# Antibody Fv variants against a carrier domain-containing protein

The target was a carrier domain-containing protein from Actinomycetes.

Target sequence: MDHDEALEKVKESILRVVPDADFTRLSPDEPLRETLDIDSMDFLGIVEVLIERTGLRIDEDDYPHLATLSSSADFLVTHGA

Starting Fv, numbered sequentially along each chain: VH: QVQLQESGPGLVKPSETLSLTCTVSGFSVSKFEVHWVRQAPGKGLEWLGVIDKDGDTHYNTPFTSRLTISVDTSKNQFSLKLSSVTAADTAVYYCARGRQTRLHHWGQGTLVTVSS VL: EIVLTQSPDFQSVTPKEKVTITCRASQSVDKLLHWYQQKPDQSPKLLIKHASNLLSGIPSRFSGSGSGTDFTLTINSLEAEDAATYYCQQFSGGRLTFGQGTKLEIK

Every structure and binding effect described here was computed, not measured.

## The light chain and the base of CDR-H3

Heavy R97H with light L32Q and K49I weakened predicted affinity relative to the starting baseline. The mutations lay in CDR-H3, CDR-L1 and the light framework, respectively. Neither design could be placed reliably on the target, so contacts offered no explanation.

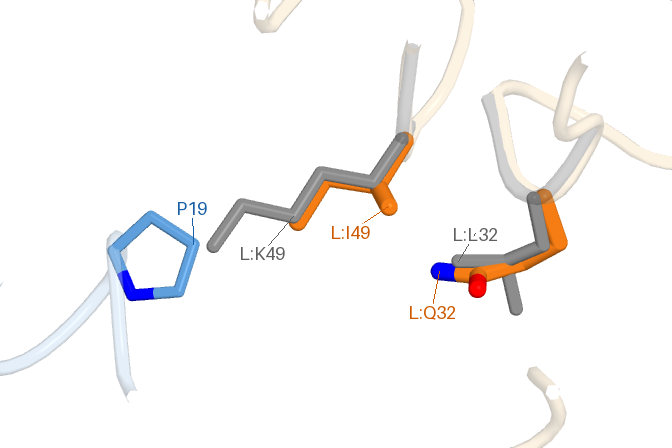
Light K49I and L32Q near target P19, with the old binder laid onto the new pose; old side chains are gray, new ones orange and target residues blue. Throughout, dashed lines are the polar contacts of just the one model drawn; the text goes by what most predictions agree on, which may be fewer bonds.

The likely effect of heavy K53D and D54Q in CDR-H2, with light K49H, was weaker modelled binding. All three altered charge, but the binding geometry remained too uncertain to interpret.

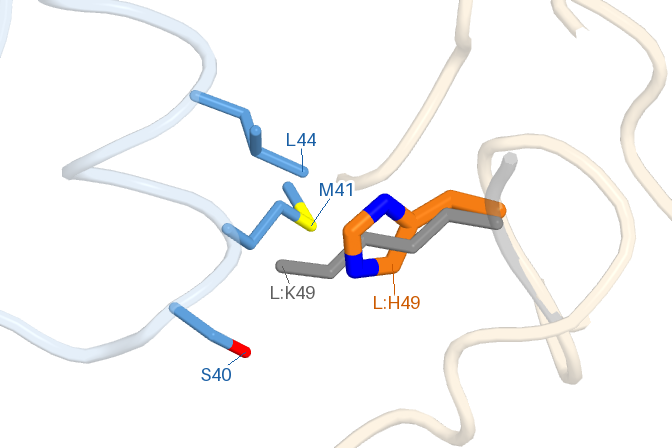
Light K49H near target S40, M41 and L44, with the old binder laid onto the new pose.

As a variant of the baseline, heavy H104R in CDR-H3 was a far stronger predicted binder. The complex now had a well-defined arrangement, with the arginine resting against target D37, though without a salt bridge. Either adding arginine or removing histidine could have mattered. This variant became the baseline.

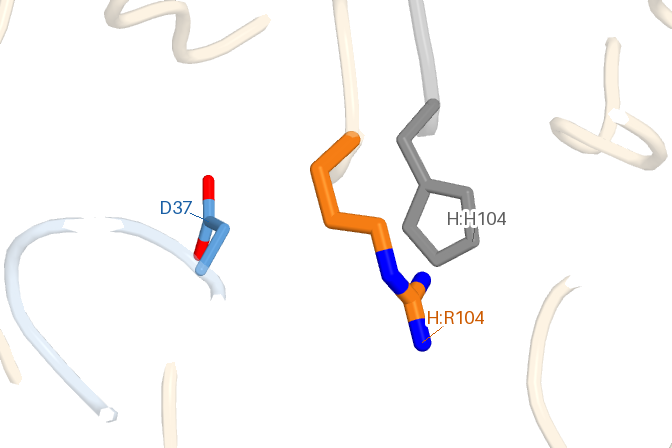
Heavy H104R beside target D37.

Heavy D54E with R104L improved predicted affinity, and both were carried forward. Heavy E54 preserved a salt bridge to target R25, while leucine took over the packing against target D37. Heavy position 104 therefore seemed not to need a positive charge, although the similar contacts left the gain unexplained.

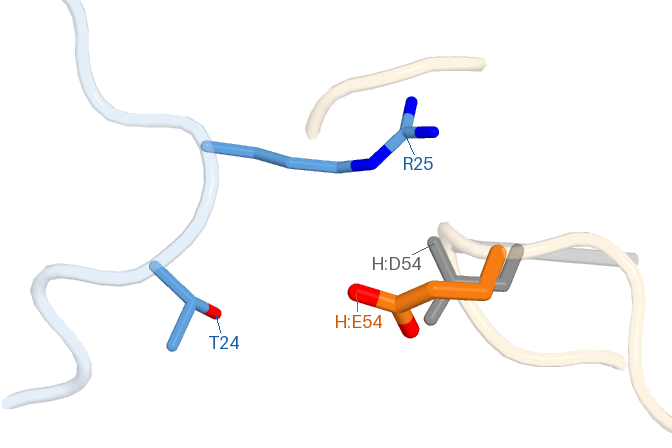
Heavy D54E beside target T24 and R25.

## The loops around target D20 and R25

The likely effect of heavy S30E with Q100F was much weaker computed binding. In CDR-H1, the backbone of heavy S30 had hydrogen-bonded to target R25. In CDR-H3, heavy Q100 had nestled against target D20, A21 and L36, bonding to the backbone of D22 and L36. A phenylalanine side chain cannot make those bonds, one possible reason the variant had no reliable placement.

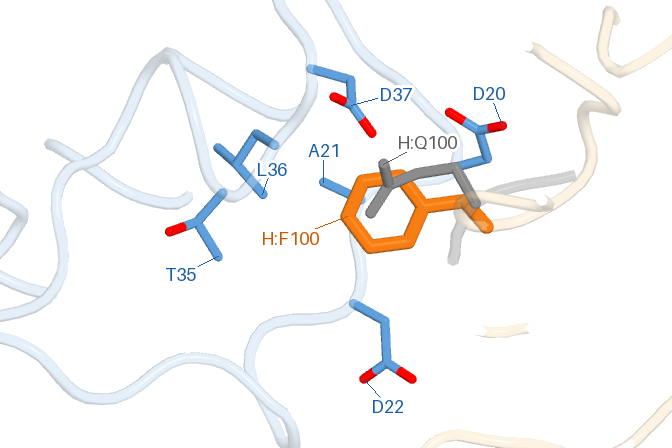
Heavy Q100F among target D20, A21, D22 and L36.

The variant with light L32N, H50N and S56K was a far weaker predicted binder. Light L32 and H50 had covered target P19 and D20, with H50 also touching V18 and hydrogen-bonding to D20; light S56 had only grazed target D39. The arrangement became uncertain, perhaps because the smaller, polar asparagines covered this loop poorly.

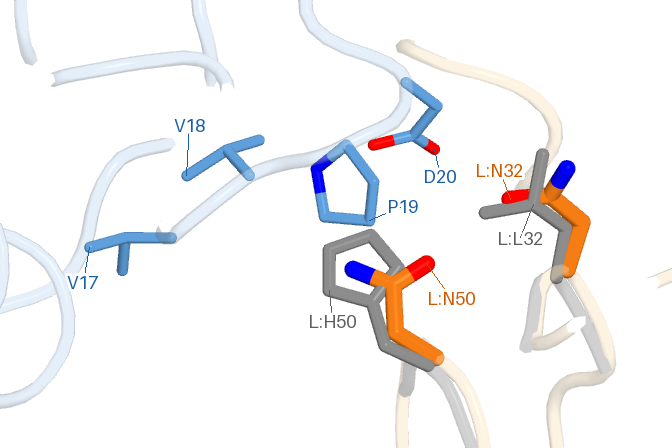
Light H50N and L32N near target V18, P19 and D20, with the variant laid onto the earlier pose.

## The heavy chain along target E30 to D37

Heavy K31R, K53R and R99A together improved predicted affinity and entered the baseline. Heavy R31 kept the lysine's salt bridge to target E30, gave up target R25, and added a bridge to E34 and a hydrogen bond to T35. Heavy position 53 left target D22, T24 and R25 to pair with E30.

Heavy R99 had contacted target D22, T24, T35 and L36, whereas alanine lay against D37. Elsewhere, heavy F32 gained contact with target E34, and heavy R102 bonded to the target backbone at L36 and D37. Removing a bulky side chain may have let the loops resettle along this acidic stretch, but no mutation was isolated.

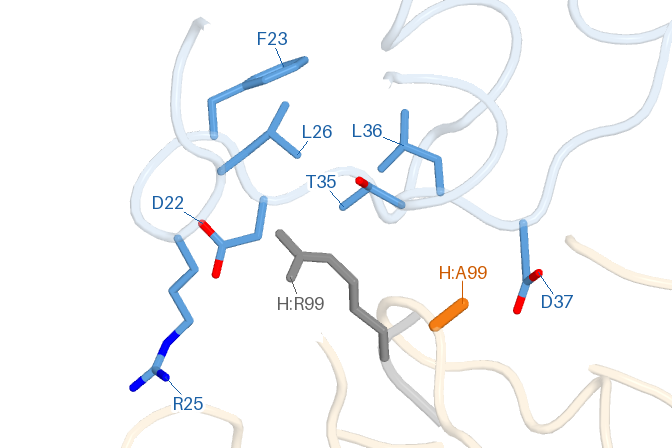
Heavy R99A among target D22, T35, L36 and D37.

The likely effect of heavy A99S with L104G was neither stronger nor weaker modelled binding, so the baseline stood. Serine traded contact with target D37 for a hydrogen bond to the T35 backbone, and glycine scarcely reached D37. Heavy R31 lost its bond to target T35 but leaned against E30 and P31. These exchanges may have balanced out.

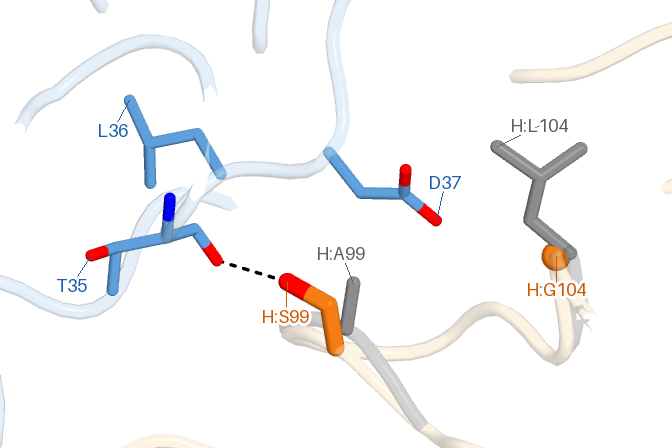
Heavy A99S and L104G beside target T35, L36 and D37.

The variant with heavy Q100R and R102N plus light H34N was a much weaker predicted binder, with no dependable placement. Heavy Q100 had hydrogen-bonded to the target D20 backbone, while heavy R102 had salt-bridged D20 and bonded to the L36 and D37 backbone. Light H34 had merely brushed target D20, making the heavy mutations the likelier causes.

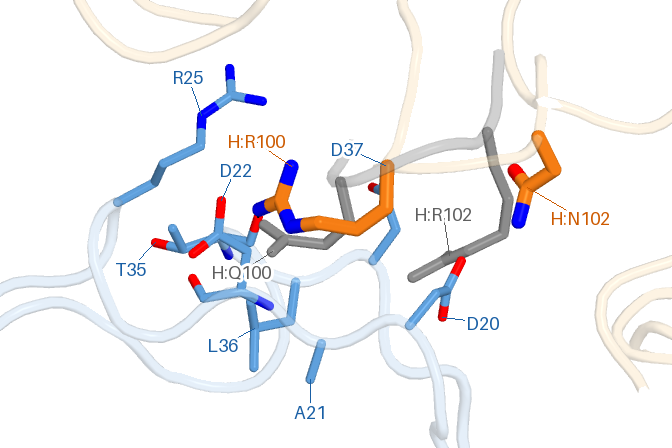
Heavy Q100R and R102N among target D20, L36 and D37.

Heavy R53F, A99I and L104F sharply weakened predicted affinity and left the complex ill-defined. Phenylalanine could not replace the salt bridge from heavy R53 to target E30. The other two mutations added bulk where both residues had already touched target D37, so crowding may have contributed.

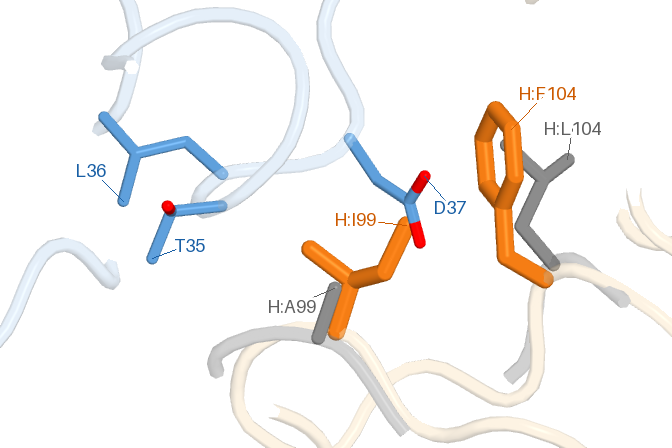
Heavy A99I and L104F near target T35, L36 and D37, with the variant laid onto the earlier pose.

## Side chains of CDR-H3 and CDR-L2

The likely effect of heavy Q100L alone was weaker computed binding. Leucine retained the packing against target D20, A21 and L36 but lost the hydrogen bond to the D20 backbone. This suggested that the glutamine amide contributed more than simple filling of space.

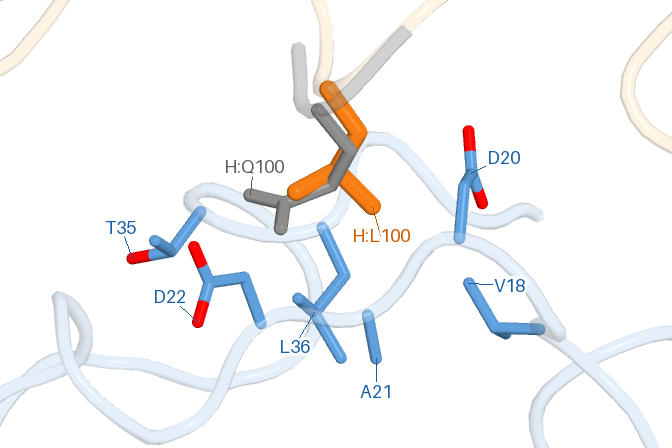
Heavy Q100L among target D20, A21 and L36.

As a variant of the baseline, heavy A99N was a far weaker predicted binder. Asparagine still touched target D37 and added a hydrogen bond to the T35 backbone. However, heavy R102 lost its bond to the target D37 backbone, and heavy H105 lost its bond to the same residue. The larger side chain apparently gained its hydrogen bond at its neighbours' expense.

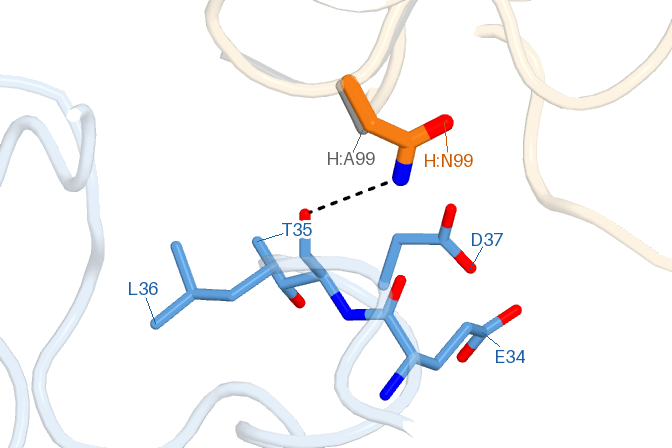
Heavy A99N beside target T35, L36 and D37.

Light N53R in CDR-L2 left predicted affinity about as it was and was not kept. A hydrogen bond to target D42 became a salt bridge. Charged groups must shed water to pair, which may have offset the added attraction.

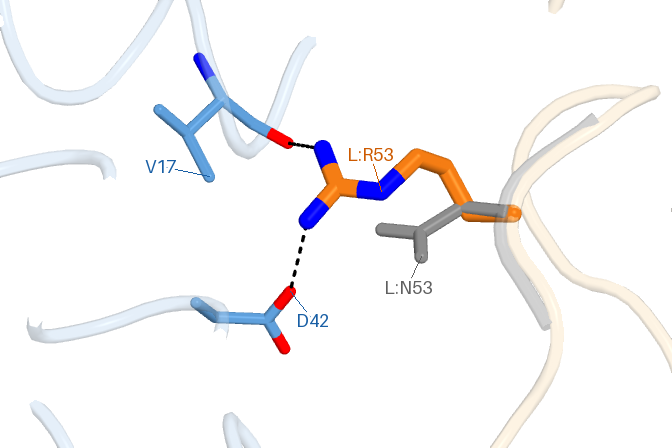
Light N53R near target V17 and D42.

## The polar network across the heavy loops

The likely effect of heavy D52N, R53S and R102K was much weaker modelled binding. The CDR-H2 mutations removed salt bridges to target R25 and E30, respectively. Heavy K102 still paired with target D20 but lost the backbone bonds to L36 and D37, plausibly because lysine lacks arginine's broad array of donors. Heavy R31 also let go of target E34 and T35, and heavy F32 of E34.

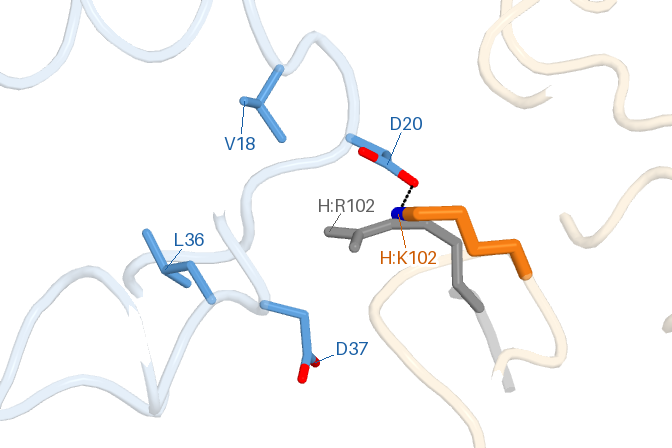
Heavy R102K among target V18, D20, L36 and D37.

The variant with heavy F32Y, Q100R and H105T was a far weaker predicted binder. Heavy R100 gained a salt bridge to target D22 but lacked the bond to the D20 backbone. Tyrosine lost the packing against target E34 and T35, and threonine lost the bond to D37. Heavy R31 also lost its polar contacts, and the new bridge seemingly could not compensate.

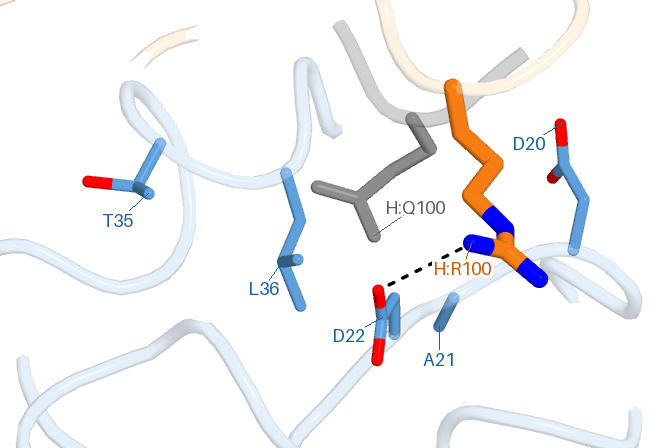
Heavy Q100R among target D20, A21, D22 and L36.

Heavy F32Y, R53D and A99R greatly weakened predicted affinity. Tyrosine again made no lasting contact, and the charge reversal at heavy position 53 switched its partner from target E30 to R25. Heavy R99 touched target D37 and bonded to the T35 backbone, but brought positive charge near R25, a probable repulsion. Heavy Q100 gained a bond to the target L36 backbone, while heavy R31 and T101 lost bonds.

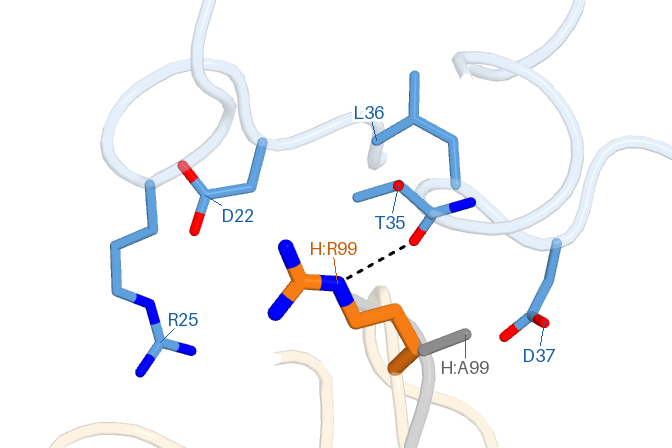
Heavy A99R among target R25, T35 and D37.

The likely effect of heavy T101V with H105F was much weaker computed binding. Heavy T101 had hydrogen-bonded to target D20 through both backbone and side chain, and heavy H105 had bonded to target D37. With these nonpolar replacements, the Fv sat differently: valine met target L44, and phenylalanine found no stable partner. The polar groups had probably helped to fix the orientation.

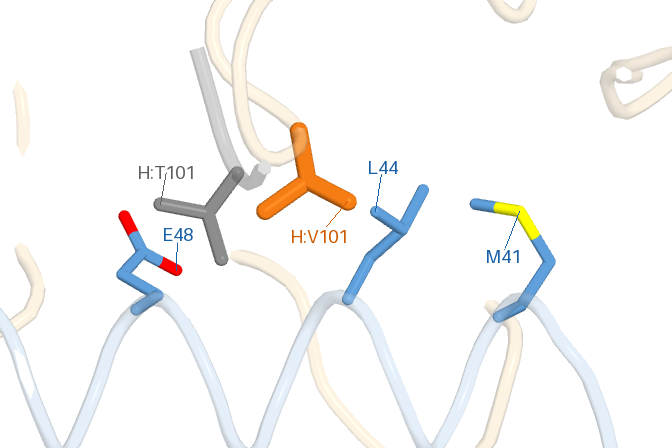
Heavy T101V near target M41, L44 and E48, with the old binder laid onto the new pose.

## The whole interface

The best design carried heavy K31R, K53R, D54E, R99A and H104L, with the light chain unchanged. It had a confidently modelled interface and was predicted to bind far better than the start.

Its sequence was: VH: QVQLQESGPGLVKPSETLSLTCTVSGFSVSRFEVHWVRQAPGKGLEWLGVIDREGDTHYNTPFTSRLTISVDTSKNQFSLKLSSVTAADTAVYYCARGAQTRLLHWGQGTLVTVSS VL: EIVLTQSPDFQSVTPKEKVTITCRASQSVDKLLHWYQQKPDQSPKLLIKHASNLLSGIPSRFSGSGSGTDFTLTINSLEAEDAATYYCQQFSGGRLTFGQGTKLEIK

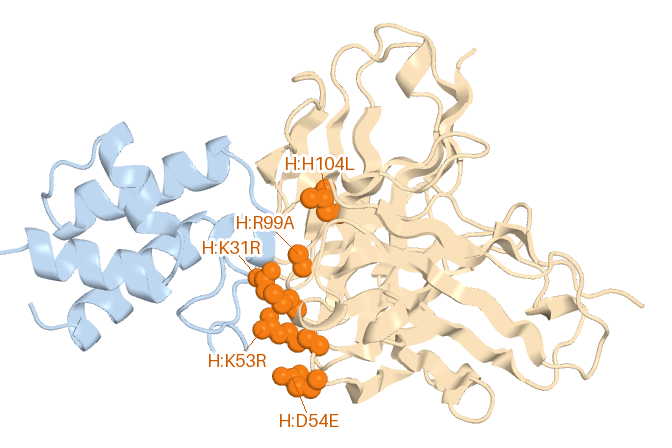
The final complex, with the target pale blue, the binder pale orange and side chains that differ from the start as orange spheres.

The predictions favored a polar CDR-H3 spanning target D20 and D37. Heavy Q100, T101 and R102 supplied an amide, a hydroxyl and a guanidinium around D20, while heavy R97 and H105 bonded to D37. Heavy position 99 did best small, as alanine or serine. Heavy position 104 accommodated leucine, arginine or glycine, whereas designs with histidine or phenylalanine there fared poorly.

Around this core, the favored design matched charges: heavy R31 and R53 faced the target's E30 and E34 patch, heavy D52 and E54 faced target R25, and light K49 faced target D42. Heavy F32 supplied packing at target E34 and T35, as did light L32 and H50 around target P19. Evidence for these positions came from contacts and combined mutations, so their individual weights remained uncertain.

The predictions argued against bulk at heavy position 99, nonpolar replacements for the hydrogen-bonding residues of CDR-H3, and new contacts gained at the expense of the surrounding network.